# Side-chain replacements in a minibinder against a BTB domain-containing protein

The starting design is a 75-residue minibinder that lays its first two helices against a mostly helical patch on a BTB domain-containing protein from Bilateria. Nothing here comes from the bench: both the structures and the effects on binding are computed.

Target sequence: MADLADDAVLFQASDFPSQGYSLMQDIRRQGKLCDVTLKVGDHKFTAHRIVLAATIPYFHAMFTHDMVECKQDEISIQGIEPSALEAMVNYAYCGQVQMDVTNVQSLLVAASFLQLHPVKEACCSFLEDR

Starting binder: SLMKEFIKDNADNVGEKNIKNLKITMKTIAEELEKRGKLSKEAQIEIKEFRKELSKKDLDLKEIKELAEKFVKIL

Folding the sequences together gives this model.
Amino acid sequence: MADLADDAVLFQASDFPSQGYSLMQDIRRQGKLCDVTLKVGDHKFTAHRIVLAATIPYFHAMFTHDMVECKQDEISIQGIEPSALEAMVNYAYCGQVQMDVTNVQSLLVAASFLQLHPVKEACCSFLEDR
Amino acid sequence: SLMKEFIKDNADNVGEKNIKNLKITMKTIAEELEKRGKLSKEAQIEIKEFRKELSKKDLDLKEIKELAEKFVKIL
């Protein structure tokens, strides 16, 4: 005779985290629920603070430590190419970045600024392996 | 590998507009190479000293190019 505790089961939805991030990317692209704008030169990228903080150490530190910068709607970033910042914002939502010989330096600089170690390692591996 | 050519090409094209990018690039690559531990004992010593020199404040364009040439020799 089975114990009542042994009758319980755990259901786990497949790909739940990745589906969640994908849907949040869709919401970002619609311009919905965004609460921060990142600016490089005359380029602007809107996003969700919670996603950036969860996936990018630089933003985790900025948004979770009650600093004056964390209250600003617009955050200006210096020294990163606009296309590299856009790639890092996409990375925050999908965990993917496309790299080639034409963009690897800009990605490396952006990843260093943002403390994104997996991307830094990938850039170094790209250069080392070729 | 492309790493040596990459640093050399960036150093050859460096100017005041992109000197910070080259510095960050070399710093990041040197840090990763030291971490991976695949360098010879001599190269590990050279990389450690290179990183120390690269961390100095107020490096000018000439100094950054000289450090890049040194880095290429380590690679």

On binder helix 1, L2 and M3 make backbone hydrogen bonds to target L127, F6 rests against target V104, Q105 and L127, and N10 hydrogen-bonds to Q105. On helix 2, binder N21 and I24 cover target V109, while T25, T28 and I29 gather around target L108. Farther along, binder K35 and R36 form salt bridges with target E121 and E128, respectively.

Each candidate is built on the template, meaning the best design so far, and compared with it. All replacements are in the binder.

## I24H and L33P

Both sit in helix 2, where I24 packs against target V109 and L33 grazes target E128. The variant is predicted to lose a great deal of affinity.

No reliable bound arrangement emerges, so there are no new contacts to read. Proline lacks the backbone NH a helix needs, and histidine is more polar than isoleucine, so either could be responsible.

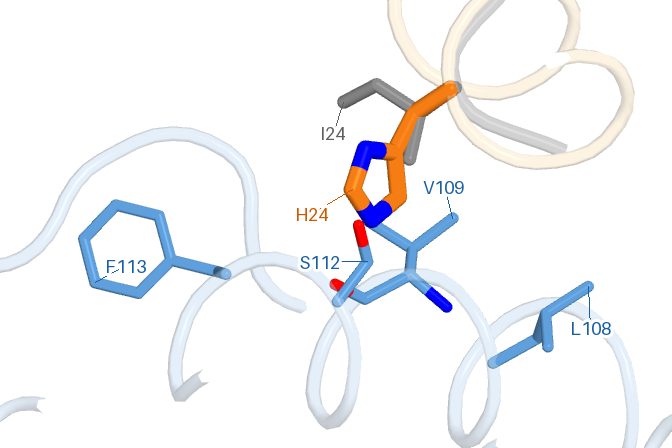
I24H laid onto the template's pose, with the old side chain gray, the new one orange, and target L108, V109, S112 and F113 blue. These views use one predicted model apiece and draw its polar contacts as dashes; a bond that most other predictions lack is treated as absent in the text.

## S1N and I24Y

S1, at the binder's N-terminus, touches target E128, and I24 covers target V109. The predicted effect on binding is strongly unfavorable.

Again the binder cannot be placed with confidence. Both candidates put a ring at position 24, which may fit poorly against V109, though neither tests that alone.

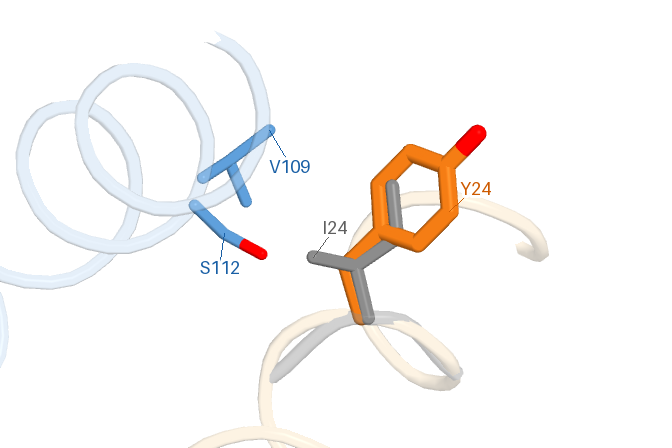
I24Y overlaid on the template's pose, beside target V109 and S112.

## F6D and I29W

F6 in helix 1 contacts target V104, Q105 and L127, and I29 in helix 2 contacts target L108. Modelled binding strength seems far lower than for the template.

There is no dependable pose. Aspartate would put a charge on a largely hydrophobic patch, and tryptophan may crowd L108.

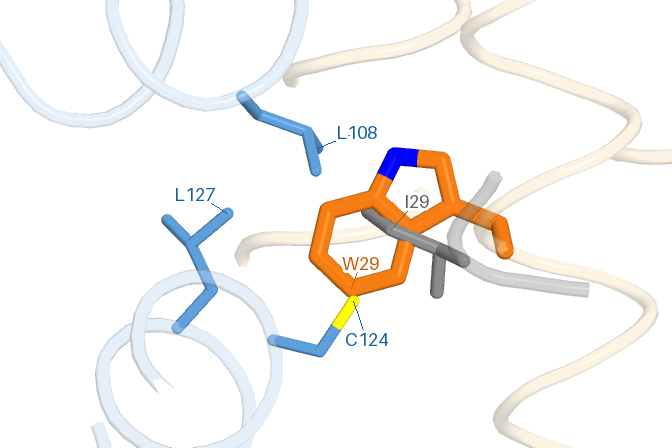
I29W with target L108, C124 and L127.

## E5K and K38R

Neither E5 in helix 1 nor K38 in the loop after helix 2 touches the target consistently. According to the prediction, this variant binds better than the template.

R38 forms a salt bridge with target E128, K5 makes no lasting contact, and binder L2 loses its backbone hydrogen bond to target L127. The bridge is the likeliest explanation, although E5K could contribute through overall charge. Both replacements join the template.

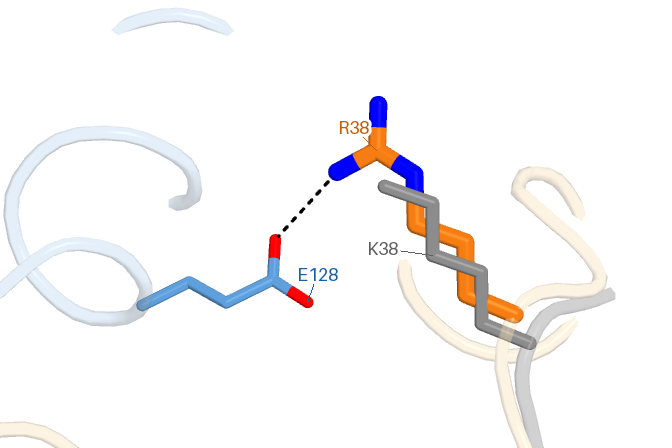
K38R with target E128.

## T28M and L33Y

In helix 2, T28 lies against target L108 and K120 and hydrogen-bonds to S112, while L33 only brushes target E128. With both replaced, the binder is expected to grip much more loosely than the template does.

M28 touches L108 and S112 without the hydrogen bond, and Y33 leans on E128. Binder F6, N21 and T25 lose their packing against target V104, V109 and L108, respectively, suggesting that the added bulk pushes the helices out of place.

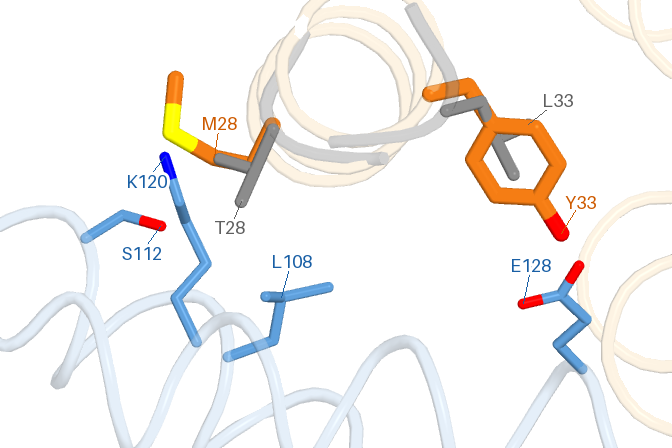
T28M and L33Y with target L108, S112, K120 and E128.

## R36H and R38Y

R36, at the end of helix 2, hydrogen-bonds to target S125 and the E121 backbone, and both arginines form salt bridges with target E128. This variant loses predicted affinity.

H36 hardly reaches E128, and Y38 has no stable contact. Taking both positive partners away from that glutamate is the probable cost.

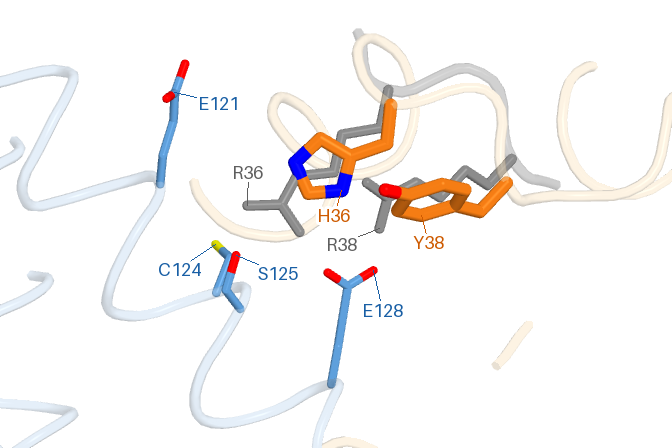
R36H and R38Y with target E121, C124, S125 and E128.

## M3V and N21Y

M3 in helix 1 lies on target L127 and E128, with a backbone hydrogen bond to L127, and N21 in helix 2 touches target V109. The computed effect on binding is unfavorable.

V3 keeps the packing but loses the bond, while Y21 spreads over target Q105, S106 and V109. Binder L33 settles against E128, and T25 leaves target L108. Valine, which branches close to the backbone, may disturb the start of helix 1, but the tyrosine could also matter.

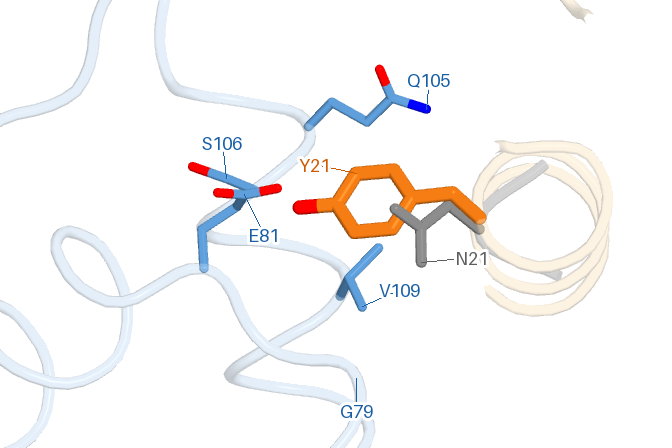
N21Y with target G79, E81, Q105, S106 and V109.

## E32D and R36Y

E32 in helix 2 sits against target C124 and the like-charged E121, and R36 bonds with target E121, S125 and E128. Predicted binding strength falls far below the template's.

No trustworthy pose results. Plausibly, keeping an acid at 32 while removing the positive charge at 36 suits this acidic stretch of the target poorly.

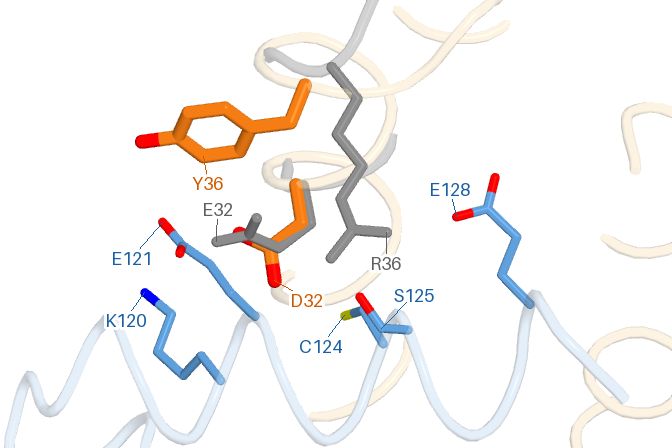
R36Y and E32D laid onto the template's pose, near target K120, E121, C124, S125 and E128.

## E32D and L33M

E32 contacts target E121 and C124, while its neighbor L33 skims target E128. According to the prediction, the variant binds worse than the template.

D32 keeps only C124, M33 finds no regular partner, and binder R38 loses its bridge to E128. The shorter acid may cover too little surface, and the lost bridge probably adds to the penalty.

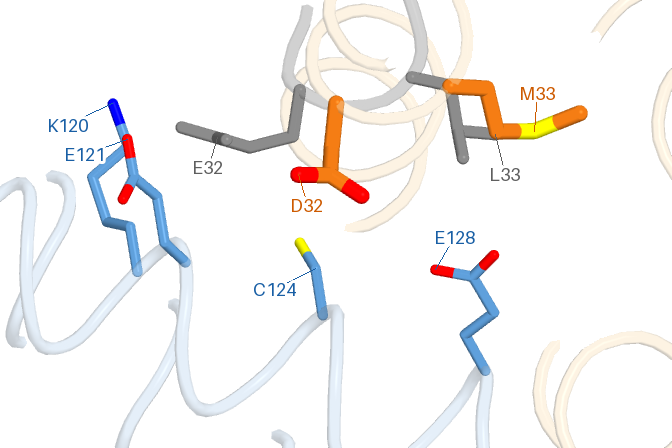
E32D and L33M with target K120, E121, C124 and E128.

## M3V and R36Q

M3 contacts target L127 and E128, and R36 makes its polar links to target E121, S125 and E128. Once these replacements are made, the modelled grip is far looser than the template's.

The binder's placement is too uncertain to give contacts. Glutamine cannot form the salt bridge, and M3V has already appeared in a weaker prediction, so both are suspects.

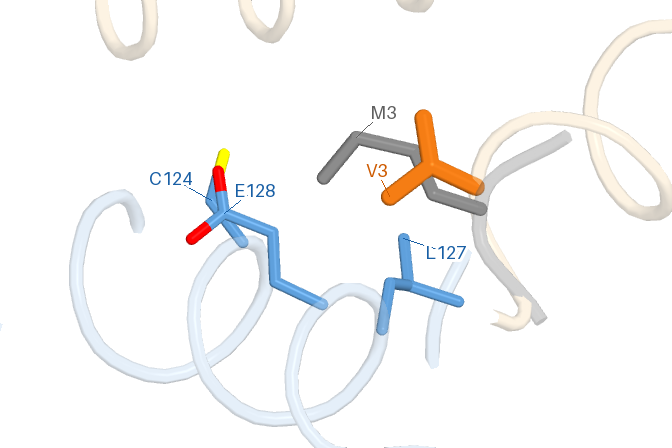
M3V with target C124, L127 and E128.

## F6W and E31T

F6 nestles among target V104, Q105 and L127, while E31 in helix 2 just reaches target K120. The variant is predicted to lose much of its affinity.

W6 hydrogen-bonds to Q105 and packs against target Q105, L108 and L127, while T31 has no persistent contact. The hydrogen bonds from binder M3 to L127 and binder T25 to Q105 disappear. The larger ring may be making room at its neighbors' expense.

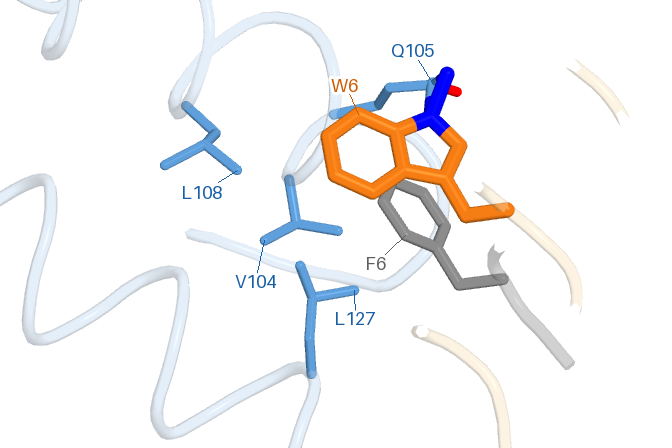
F6W with target V104, Q105, L108 and L127.

## E32R and R36F

E32 lies by target E121 and C124, a helical turn from R36 and its bonds to target E121, S125 and E128. The predicted effect on binding is very unfavorable.

R32 keeps the packing and bridges to both E121 and E128, but F36 merely grazes E121. Binder R38 loses its bridge, and I29 comes off target L108. The new charge pairs apparently do not make up for those losses.

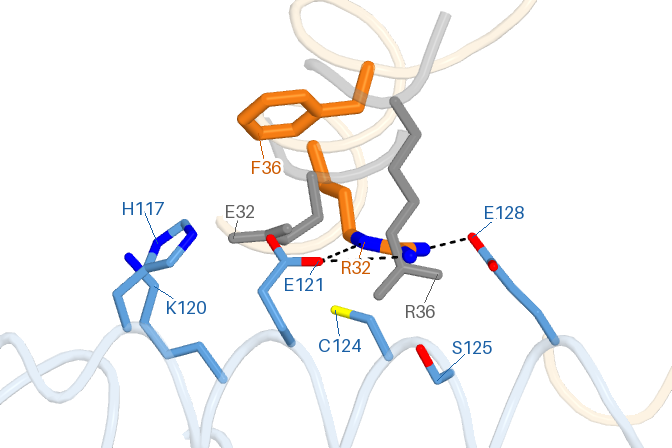
E32R and R36F with target H117, K120, E121, C124, S125 and E128.

## T28V and R36K

T28 touches target L108 and K120 and hydrogen-bonds to S112, while R36 engages target E121, S125 and E128. Computed binding strength seems level with the template, which stays unchanged.

V28 retains the packing and K36 the E128 salt bridge, but both positions lose their other bonds. Binder T25 and I29 also leave L108. This suggests that a compact residue at 28 and a positive charge at 36 matter more than those hydrogen bonds.

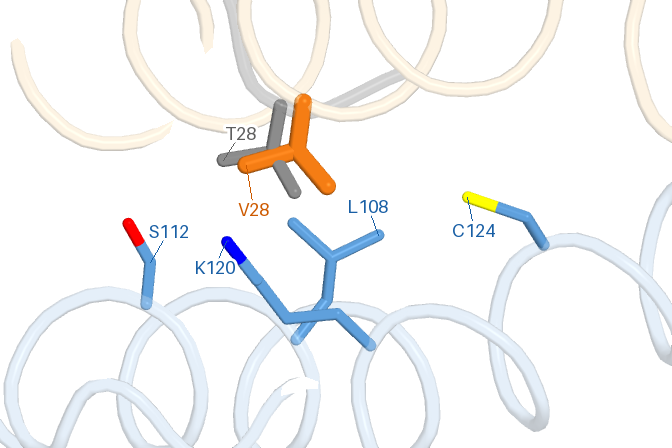
T28V with target L108, S112, K120 and C124.

## E32N and L33T

E32 rests on target E121 and C124, and L33 lightly touches target E128. According to the prediction, this variant binds less well than the template.

N32 contacts only C124, T33 still grazes E128, and binder R36 loses its hydrogen bond to the E121 backbone. Removing the like charge is not enough in this pair, perhaps because asparagine is short or because both new residues are weaker helix formers.

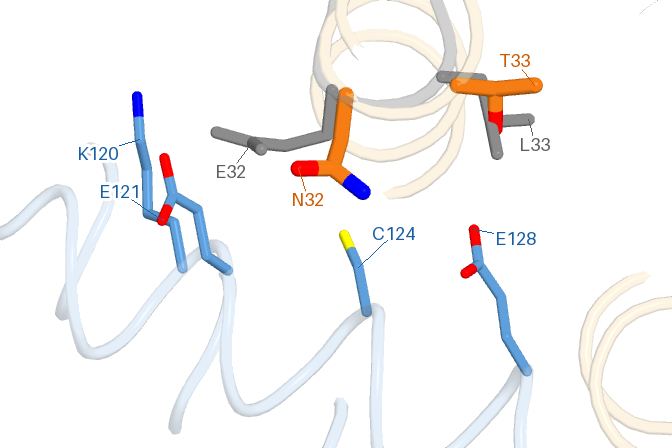
E32N and L33T with target K120, E121, C124 and E128.

## T28A and E32Y

T28 contacts target L108, S112 and K120, and E32 contacts target E121 and C124. With these replacements, the binder is expected to grip more tightly than the template does.

A28 touches only L108, while Y32 lies across target E121, C124, S125 and E128 and hydrogen-bonds to E128. Binder L2 regains its backbone bond to target L127, though I29 leaves L108 and R36 loses its bonds to E121 and S125. A broad, uncharged ring probably suits this surface better than an acid, and alanine may help it settle. Both replacements are carried forward.

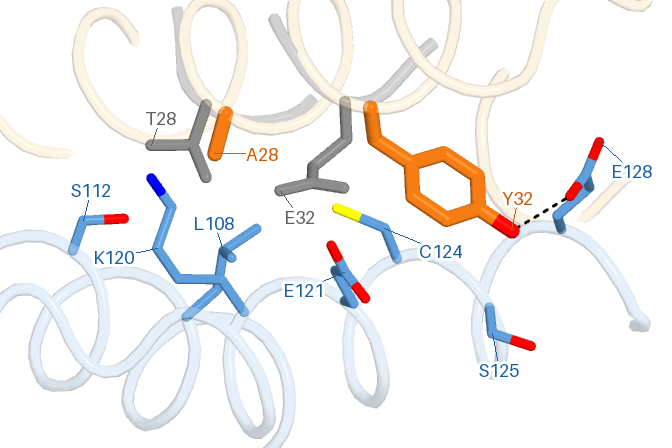
E32Y and T28A with target L108, S112, K120, E121, C124, S125 and E128.

## I19K and N21D

In helix 2, I19 makes no sustained target contact, and N21 touches target V109. The variant keeps about the same predicted affinity, and the template stands.

K19 also stays off the target, and D21 still touches V109. Aspartate is close to asparagine in shape, which may be all that contact needs.

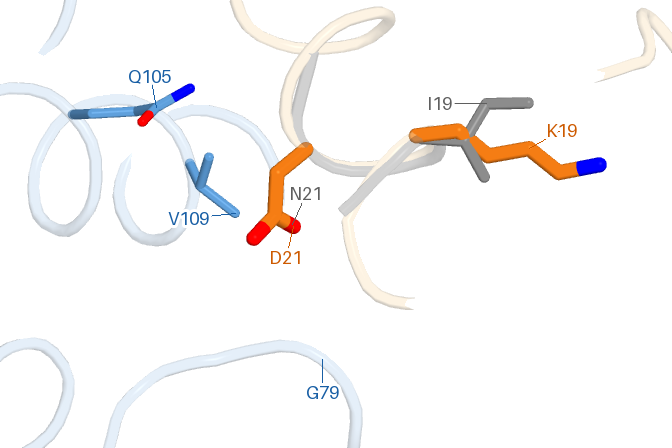
N21D and I19K with target G79, Q105 and V109.

## S1A and T25W

In this template, S1 brushes target L127, E128 and R130, and T25 in helix 2 rests on target L108. The computed effect on binding is essentially null, so neither replacement is kept.

A1 grazes only R130. W25 covers target Q105, L108 and V109 and hydrogen-bonds to the Q105 backbone, but binder N10 loses its bond to Q105 and L2 its bond to L127. The gains and losses may cancel.

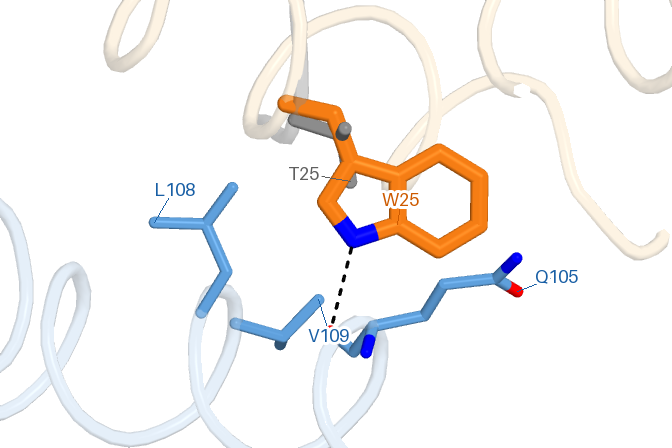
T25W with target Q105, L108 and V109.

## F6L and R36K

F6 now packs against target Q105 and L127, while R36 lies against target E128 and bridges to it. Predicted binding strength seems higher than for the template.

L6 keeps the same partners, K36 only skims E128, and binder L2 gains packing against target F126. Since R36K earlier belonged to a neutral pair, the smaller leucine may be letting helix 1 seat better, but neither replacement is tested alone. Both are kept.

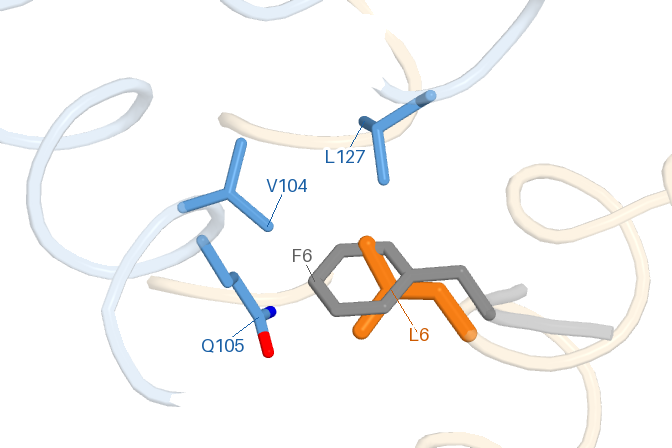
F6L with target V104, Q105 and L127.

## The resulting design and what the target wants

The best design overall carries E5K, F6L, T28A, E32Y, R36K and K38R. It is predicted to bind far better than the start, with a confidently modelled interface.

Final binder: SLMKKLIKDNADNVGEKNIKNLKITMKAIAEYLEKKGRLSKEAQIEIKEFRKELSKKDLDLKEIKELAEKFVKIL

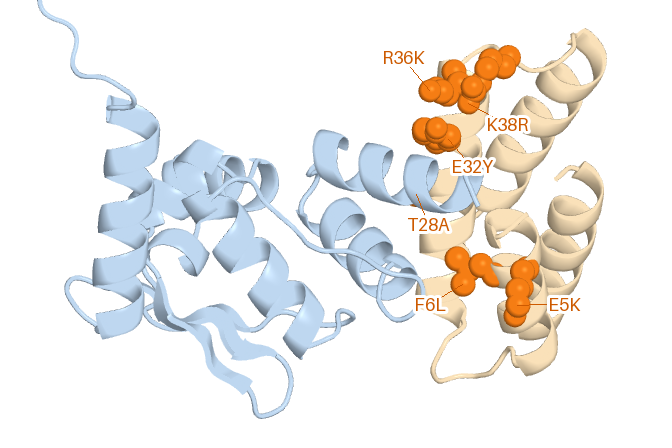
The whole final complex, with the target pale blue, the binder pale orange, and side chains that differ from the start as orange spheres.

On binder helix 1, the predictions favor medium-sized hydrophobic residues: L2, M3 and L6 surround target L127. Polar N10 and, from helix 2, T25 hydrogen-bond to target Q105. The rest of helix 2 does best with N21 and I24 on target V109, a small residue at 28 against target L108, and tyrosine at 32 spanning target E121 to E128. Binder E31 adds a salt bridge to target K120.

The predictions also favor positive charge at binder positions 36 and 38, although neither holds a salt bridge in the final model. They disfavor aspartate or tryptophan at 6, valine at 3, rings at 24, methionine at 28, short polar residues at 32 and uncharged residues at 36. Every candidate that replaces L33 also has weaker predicted binding, despite that residue's slight contact. Because all the replacements come in pairs, these preferences are inferred from combinations.